# Mutating a minibinder against the Rho-binding antiterminator

The target is the Rho-binding antiterminator from Chromatiaceae.

Target sequence: MPDYIPINCNFHDQLEALATLRKQCHIFYQTMDGKIIETLDTITDIYTKNQEEFTVLGSGEIIRLDRLLEVDGQSYLEMKTSGDS

Starting binder: SPLERLFEEYANRLVAMAREGKSIKEIEAMIEEFREEFRRRLPEEGEQEELILVFFLYSALIGYAKERGDKKREAEYRAKREEVKKELLALNQ

The two are predicted to dock like this:
């Protein structure tokens, strides 16, 4: 979907917590140039730009949250327990 | 976009099938139907995008199973999603 689907509040809160803890996580994602990568890294920042949300990894990699497929086995679509906004 | 519409169509259909108690085999058949339609309607997108969307279709099913407290179905969908993840990683070879 080219339209950005707002990220579930629980997923965003979990990413914020991981960033605060500097926890090493399994991160499965698509890079800006289209490659699929899984790595062990930390989440160092989460920010919004032009109504899209991004995360920054310890490596310096920047990932738009809809390309962040899995963090420690969890995906944002599976965290619908709080519902869509 | 045609991609967004196709994804939403099948995500809604799969969750409805899960709500109706359809078997894992019936769910897999519908995902295979999604893959055939993806290749037919969006041939320019390629296999990687196809598999990313399948990963997200299983993620929606996982979310539904979690919402219902259905741990058996959650585990089944997670196993299938893990298979898709391995396939995605293999495409980078």
């Amino acid at each position: 979907m080219p339209d950005y689907i707002p990220i579930n509040c629980n997923f965003h809160d979990q990413l914020e917590a991981l960033a605060t803890l500097r926890k090493q996580c399994h991160i499965f994602y698509q890079t800006m140039d289209g490659k699929i990568i899984e790595t062990l890294d930390t989440i160092t920042d989460i920010y919004t730009k032009n109504q899209e949300e991004f995360t920054v990894l310890g490596s310096g990699e920047i990932i738009r949250l809809d390309r962040l497929l899995e963090v420690d086995g969890q995906s944002y679509l599976e965290m619908k327990t709080s519902g869509d906004s | 976009s045609p991609l967004e519409r196709l994804f939403e169509e099948y995500a809604n259909r799969l969750v409805a099938m899960a709500r109706e108690g359809k078997s894992i085999k019936e769910i897999e058949a519908m995902i295979e139907e999604f893959r055939e339609e993806f290749r037919r309607r969006l041939p320019e997108e390629g296999e990687q995008e196809e598999l990313i969307l399948v990963f997200f279709l299983y993620s929606a099913l996982i979310g539904y199973a979690k919402e219902r407290g259905d741990k058996k179905r959650e585990a089944e969908y997670r196993a299938k999603r893990e298979e898709v993840k391995k396939e995605l990683l293999a495409l980078n070879q």

All structures and effects on binding here are a computational model's plausible guesses, not measurements.

## p.Ile24Gln + p.Phe56Glu

Would p.Ile24Gln + p.Phe56Glu disrupt the starting design's binding?

Prediction: No, it enhances binding, and this mutant becomes the incumbent. Binder Phe56 packs against target Leu69, Tyr76 and Leu77, whereas Glu56 only grazes the leucines. Binder Lys66 and Arg81 gain hydrogen bonds to target Gln74 and Ser75, respectively, which may outweigh the lost packing. Position 24 makes no stable contact, but neither mutation is tested alone.

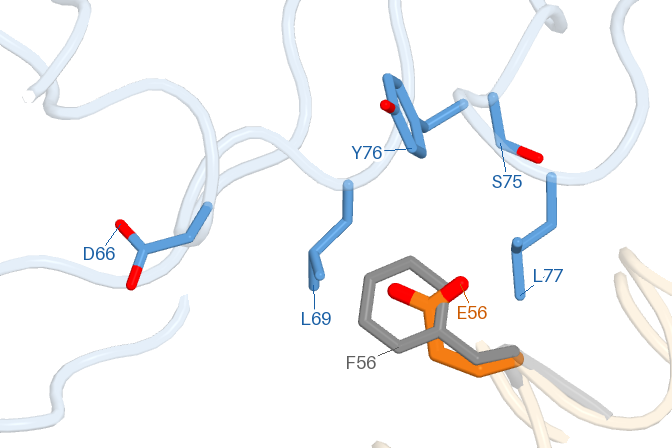
p.Phe56Glu near target Leu69, Tyr76 and Leu77, with the old side chain gray, the new one orange and target residues blue. Dashes in these pictures mark polar contacts in a single prediction; the text counts only contacts that most of the models share.

## p.Phe7Asn + p.Arg81Gln

Would the p.Phe7Asn + p.Arg81Gln mutant bind less well than the incumbent?

Prediction: Yes, less well. Binder Arg81 forms salt bridges with target Glu70 and Glu78 and hydrogen bonds to Ser75 and the Gly73 backbone. Shorter, neutral glutamine merely brushes Glu70. Binder Asn7 also loses the phenylalanine's packing against target Leu77, so either mutation could be responsible.

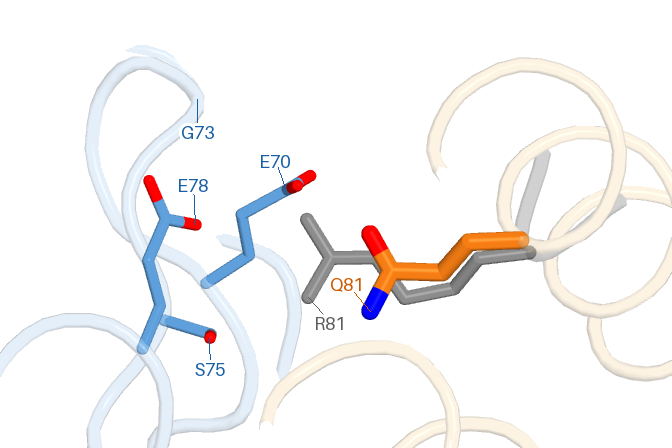
p.Arg81Gln beside target Glu70, Gly73, Ser75 and Glu78.

## p.Glu33Arg + p.Lys80Arg

Is binding increased, decreased or unchanged by p.Glu33Arg + p.Lys80Arg?

Prediction: Essentially unchanged, so the incumbent stays. Neither position steadily engages the target before or after, which probably explains why even a charge reversal is tolerated. Binder Asn92 gains packing against target Lys35 without evident benefit.

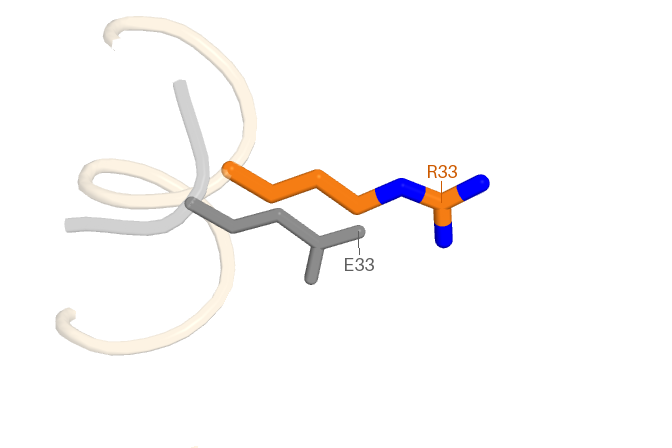
p.Glu33Arg, with no target residue close enough to draw.

## p.Ile62Leu + p.Arg81Ile + p.Lys85Arg + p.Asn92Tyr

Would these four mutations together disrupt binding?

Prediction: Yes, severely. The mutant cannot be placed reliably on the target, so its contacts are unknown. In the incumbent, binder Ile62 rests against target Glu78, Lys85 pairs with target Glu38 and Glu70, and Asn92 bonds to the target's Ile36 backbone. Isoleucine cannot reproduce binder Arg81's salt bridges, one plausible cause among several.

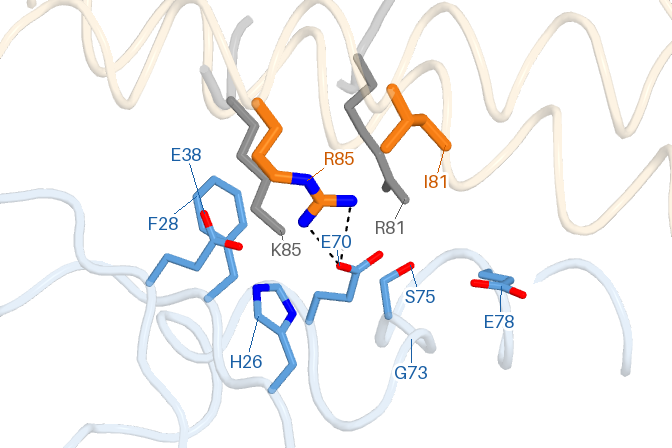
p.Lys85Arg and p.Arg81Ile near target Phe28, Glu38, Glu70 and Glu78.

## p.Met30Glu + p.Lys80Arg

Would the p.Met30Glu + p.Lys80Arg mutant bind less well than the incumbent?

Prediction: No, about as well, and it is not kept. Both positions lack lasting target contacts with either side chain. Binder Glu56 gains packing against target Tyr76, and binder Leu89 against target Ile36, apparently to little effect.

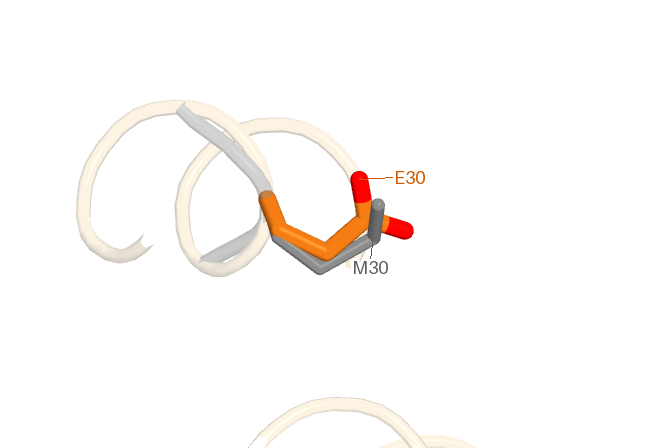
p.Met30Glu, with the old binder laid onto the new pose and no target residue near enough to draw.

## p.Tyr10Met + p.Val15Ile + p.Ala60Thr + p.Arg68Lys

Does this set of mutations leave binding increased, decreased or unchanged?

Prediction: Increased, and all four are carried forward. Only position 60 reaches the target, grazing Leu77 as either alanine or threonine. Nearby, binder Glu56 and Ser59 now pack against that leucine, while binder Lys66 loses its hydrogen bond to target Gln74. A snugger fit around Leu77 may explain the gain, though no single mutation can be credited.

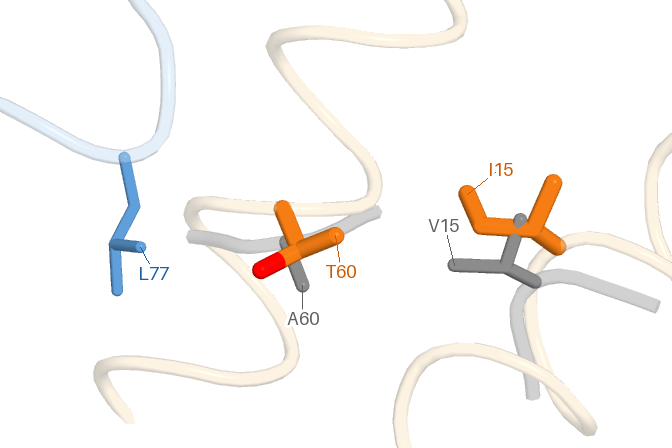
p.Ala60Thr and p.Val15Ile, shown with target Leu77.

## p.Glu49Gln + p.Phe55Val + p.Ile62His + p.Asn92Met

Would this combination disrupt binding?

Prediction: Yes, badly, and no trustworthy pose emerges. In the incumbent, binder Phe55 lies against target Phe28, Leu69 and Glu70, a patch valine may be too small to cover. Binder Ile62's packing against target Glu78 and Asn92's hydrogen bond to target Ile36 are also at risk, while binder Glu49 has only glancing contacts to lose.

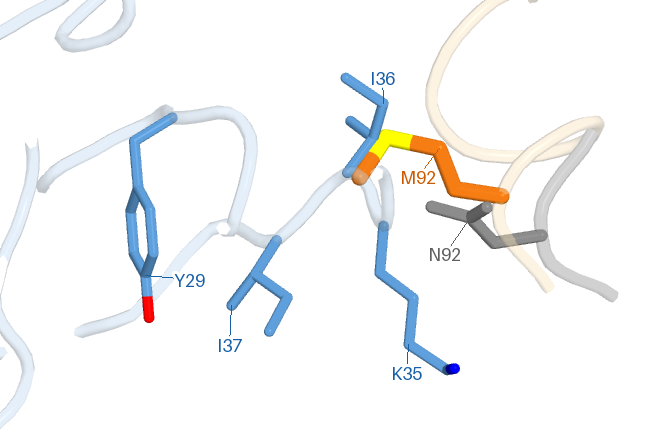
p.Asn92Met near target Lys35, Ile36 and Ile37, with the mutant laid onto the earlier pose.

## p.Lys66Asn + p.Lys85Phe

Would the p.Lys66Asn + p.Lys85Phe mutant bind less well than the incumbent?

Prediction: Yes, far less well, with no dependable placement on the target. Binder Lys66 forms a salt bridge with target Glu78, and Lys85 with target Glu38 and Glu70. Both replacements are neutral. Phenylalanine might preserve Lys85's packing against target Phe28, but it cannot complement these acidic neighbours.

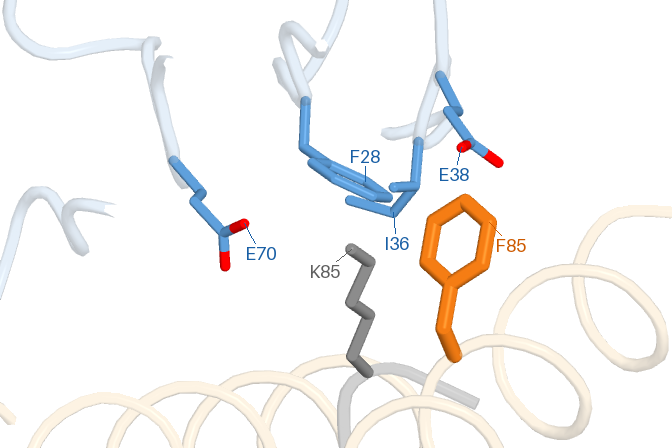
p.Lys85Phe among target Phe28, Ile36, Glu38 and Glu70.

## p.Gln24Ile + p.Glu56Gln

Is binding increased, decreased or unchanged by p.Gln24Ile + p.Glu56Gln?

Prediction: Decreased. Binder Gln56 packs against target Leu77 as glutamate does, but binder Ser59 stops doing so, which may account for the decline. Position 24 returns to isoleucine and still makes no stable contact. Because positions 24 and 56 again change together, their effects remain entangled.

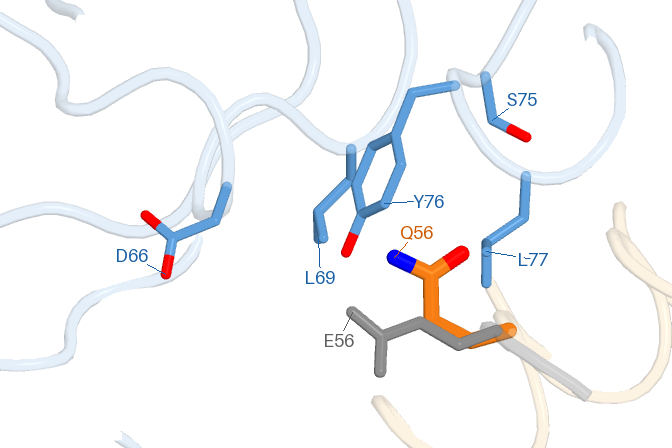
p.Glu56Gln near target Leu69, Tyr76 and Leu77.

## p.Ser59Phe + p.Arg81His

Would p.Ser59Phe + p.Arg81His disrupt binding?

Prediction: Yes, severely. Binder Ser59 hydrogen-bonds to target Ser75 and nestles against Leu77; bulky phenylalanine instead meets target Glu70, Gln74 and Ser75. Binder His81 keeps none of arginine's salt bridges or hydrogen bonds. The pose shifts, and binder Phe7, Ile52 and Phe55 each lose some packing, suggesting that the disturbance spreads across the interface.

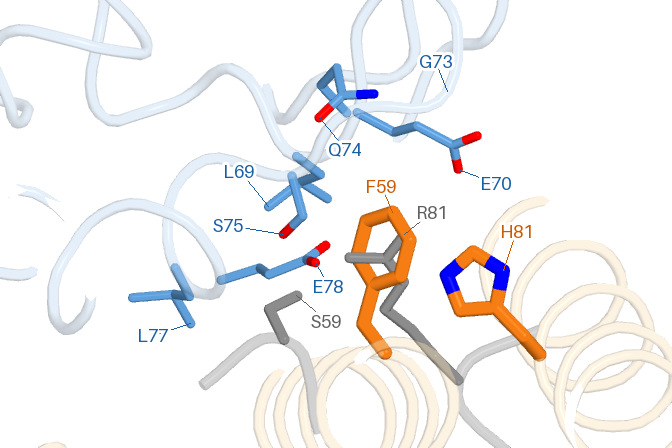
p.Ser59Phe and p.Arg81His near target Glu70, Gln74, Ser75 and Leu77.

## p.Glu56Trp + p.Gly63Arg + p.Arg78Asn + p.Arg81Ser

Would this quadruple mutant bind less well than the incumbent?

Prediction: Yes, much less well, and its pose is too uncertain to read. In the incumbent, binder Arg78 and Arg81 both engage target Glu78 and the Gly73 backbone. Removing both charges is a likely cause, although added bulk at binder positions 56 and 63 could contribute.

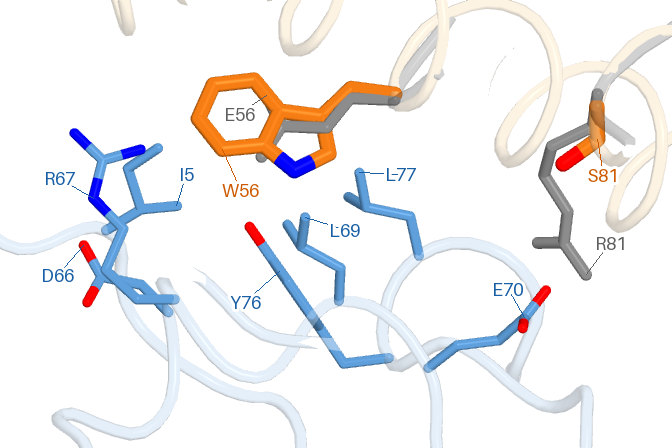
p.Glu56Trp and p.Arg81Ser near target Leu69, Glu70 and Leu77, with the mutant laid onto the earlier pose.

## p.Ser1His + p.Phe55Ala

Does p.Ser1His + p.Phe55Ala increase binding, decrease it or leave it unchanged?

Prediction: Binding is greatly decreased. Alanine loses all of the ring's packing against target Phe28, Leu69 and Glu70, and binder Arg81 loses its hydrogen bond to target Gly73. Position 1 has no steady contact either way, so the missing aromatic side chain is the likelier cause.

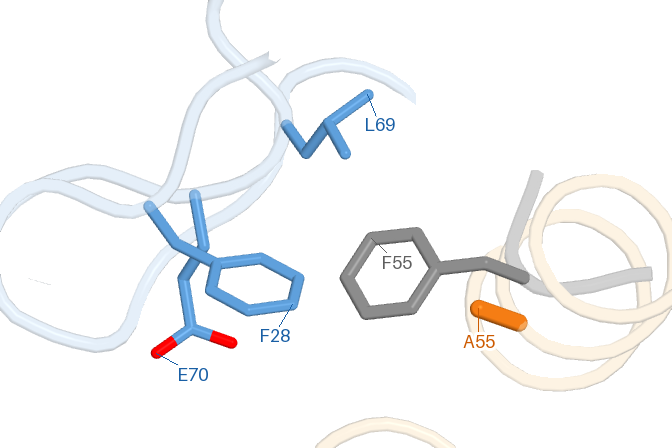
p.Phe55Ala facing target Phe28, Leu69 and Glu70.

## p.Phe55Ser + p.Leu88Tyr

Would p.Phe55Ser + p.Leu88Tyr disrupt binding?

Prediction: Yes, drastically, leaving no credible pose. Small, polar serine seems a poor match for target Phe28 and Leu69, consistent with the valine and alanine mutants. Binder Leu88 packs against target Phe28 and Ile36, where a larger tyrosine might also fit badly.

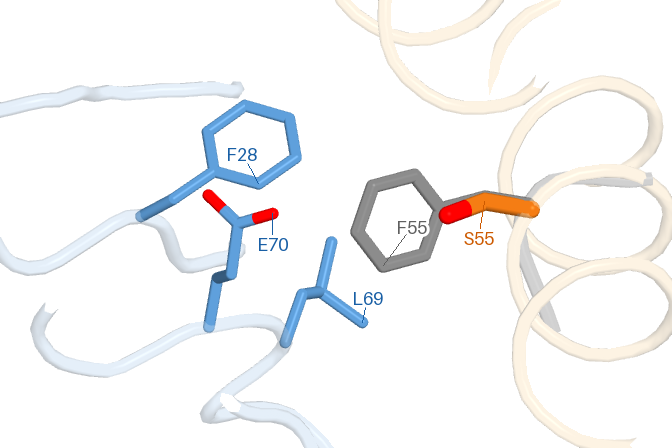
p.Phe55Ser by target Phe28, Leu69 and Glu70, with the mutant laid onto the earlier pose.

## p.Ser1His + p.Ser59Asn

Would the p.Ser1His + p.Ser59Asn mutant bind less well than the incumbent?

Prediction: Yes, far less well. Binder Asn59 keeps the hydrogen bond to target Ser75 but loses serine's packing against target Leu77. Binder His1 gains packing and a hydrogen bond with target Asp3. Position 59 may need a small side chain, though the contacts hardly explain so large a drop.

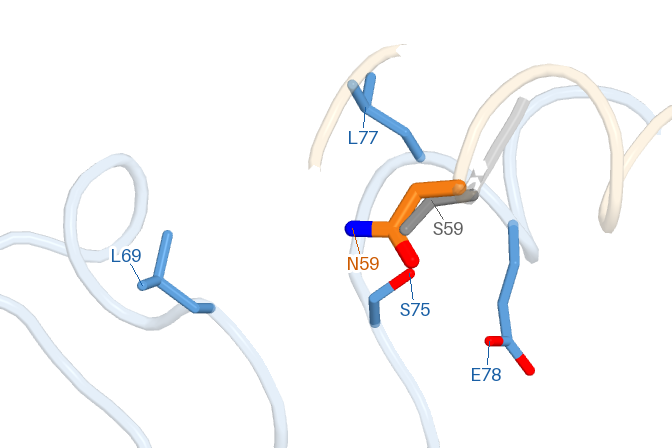
p.Ser59Asn beside target Ser75 and Leu77.

## p.Phe7Tyr + p.Ile62Met + p.Arg81Gln + p.Leu88Val

Is binding increased, decreased or unchanged by these mutations?

Prediction: Decreased. Binder Gln81 again forfeits arginine's salt bridges and hydrogen bonds, while Tyr7 and Met62 give up packing against target Leu77 and Glu78, respectively. Binder Val88 retains leucine's contacts with target Phe28 and Ile36, making it the least likely culprit.

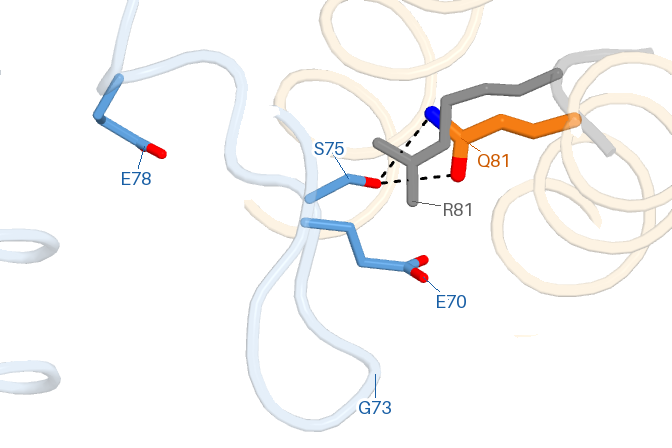
p.Arg81Gln near target Glu70, Gly73, Ser75 and Glu78.

## p.Leu3Pro + p.Glu49Gln

Would p.Leu3Pro + p.Glu49Gln disrupt binding?

Prediction: No, it enhances binding, and both mutations are kept. Binder Glu49 only skims target Gln30 and Arg67, whereas Gln49, whose amide can both donate and accept, hydrogen-bonds to Gln30. That bond may explain the gain, although Pro3, without steady target contact, could help indirectly. The earlier poor showing of a mutant carrying p.Glu49Gln probably reflects its other mutations.

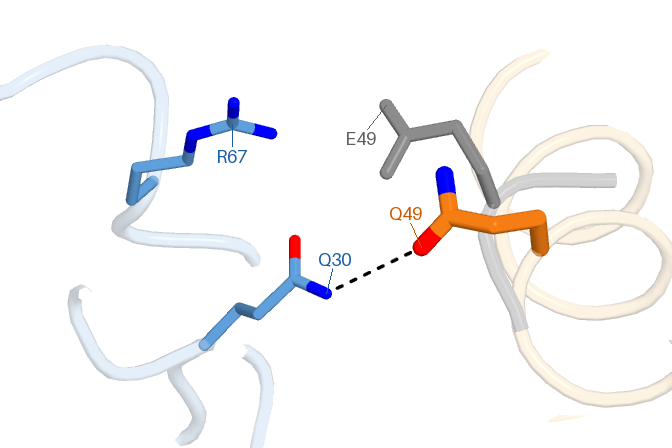
p.Glu49Gln beside target Gln30 and Arg67.

## p.Arg19Lys + p.Gln48Asn + p.Gly63Tyr + p.Tyr64Asn

Would a mutant with these four changes bind less well than the incumbent?

Prediction: Yes, less well. Binder Gln48 hydrogen-bonds to the target's Gly34 backbone and packs against Ile36; shorter asparagine scarcely reaches either. Binder Tyr63 adds packing along target Glu78, Met79 and Lys80, plus a hydrogen bond to the Lys80 backbone, apparently without compensating. Positions 19 and 64 make no stable target contact, though they could affect the fold.

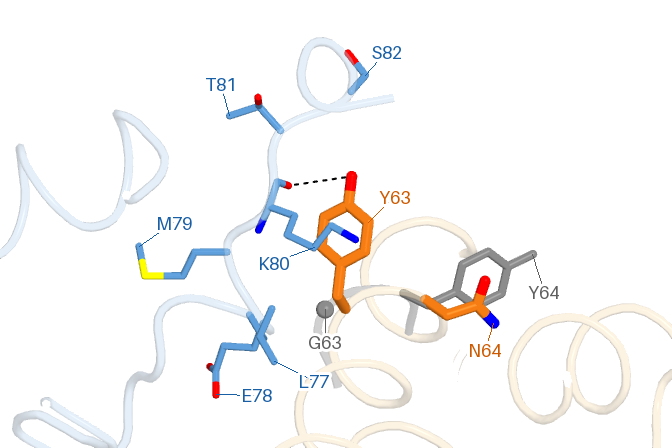
p.Gly63Tyr and p.Tyr64Asn, shown with target Glu78, Met79 and Lys80.

## The best design and what the target wants

The best design carries p.Leu3Pro + p.Tyr10Met + p.Val15Ile + p.Ile24Gln + p.Glu49Gln + p.Phe56Glu + p.Ala60Thr + p.Arg68Lys. It is predicted to bind far better than the start, with a confidently modelled interface.

Final binder: SPPERLFEEMANRLIAMAREGKSQKEIEAMIEEFREEFRRRLPEEGEQQELILVFELYSTLIGYAKEKGDKKREAEYRAKREEVKKELLALNQ

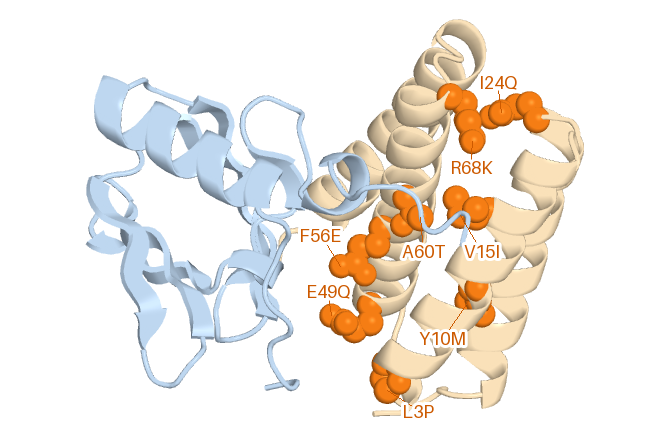
The final complex, with the target pale blue, the binder pale orange and side chains that differ from the start as orange spheres.

The predictions favor positive charges at binder positions 66, 78, 81 and 85, facing the target's Glu38, Glu70 and Glu78. Arginine seems especially suited to position 81, where it also hydrogen-bonds to the target's loop. Alongside, they favor aromatic Phe55 and aliphatic Ile52, Leu88 and Leu89 on the binder, covering the patch formed by target Phe28, Ile36 and Leu69.

Around target Leu77 and Glu78, the preferred binder residues are Phe7, Glu56, a small Ser59 and Ile62. Glutamines at binder positions 48 and 49 supply hydrogen bonds to target Gly34 and Gln30.

Since every mutant combines mutations, these preferences are inferences. The predictions argue against removing the interface's positive charges, shrinking binder Phe55, enlarging Ser59 or shortening Gln48, even when new contacts appear elsewhere.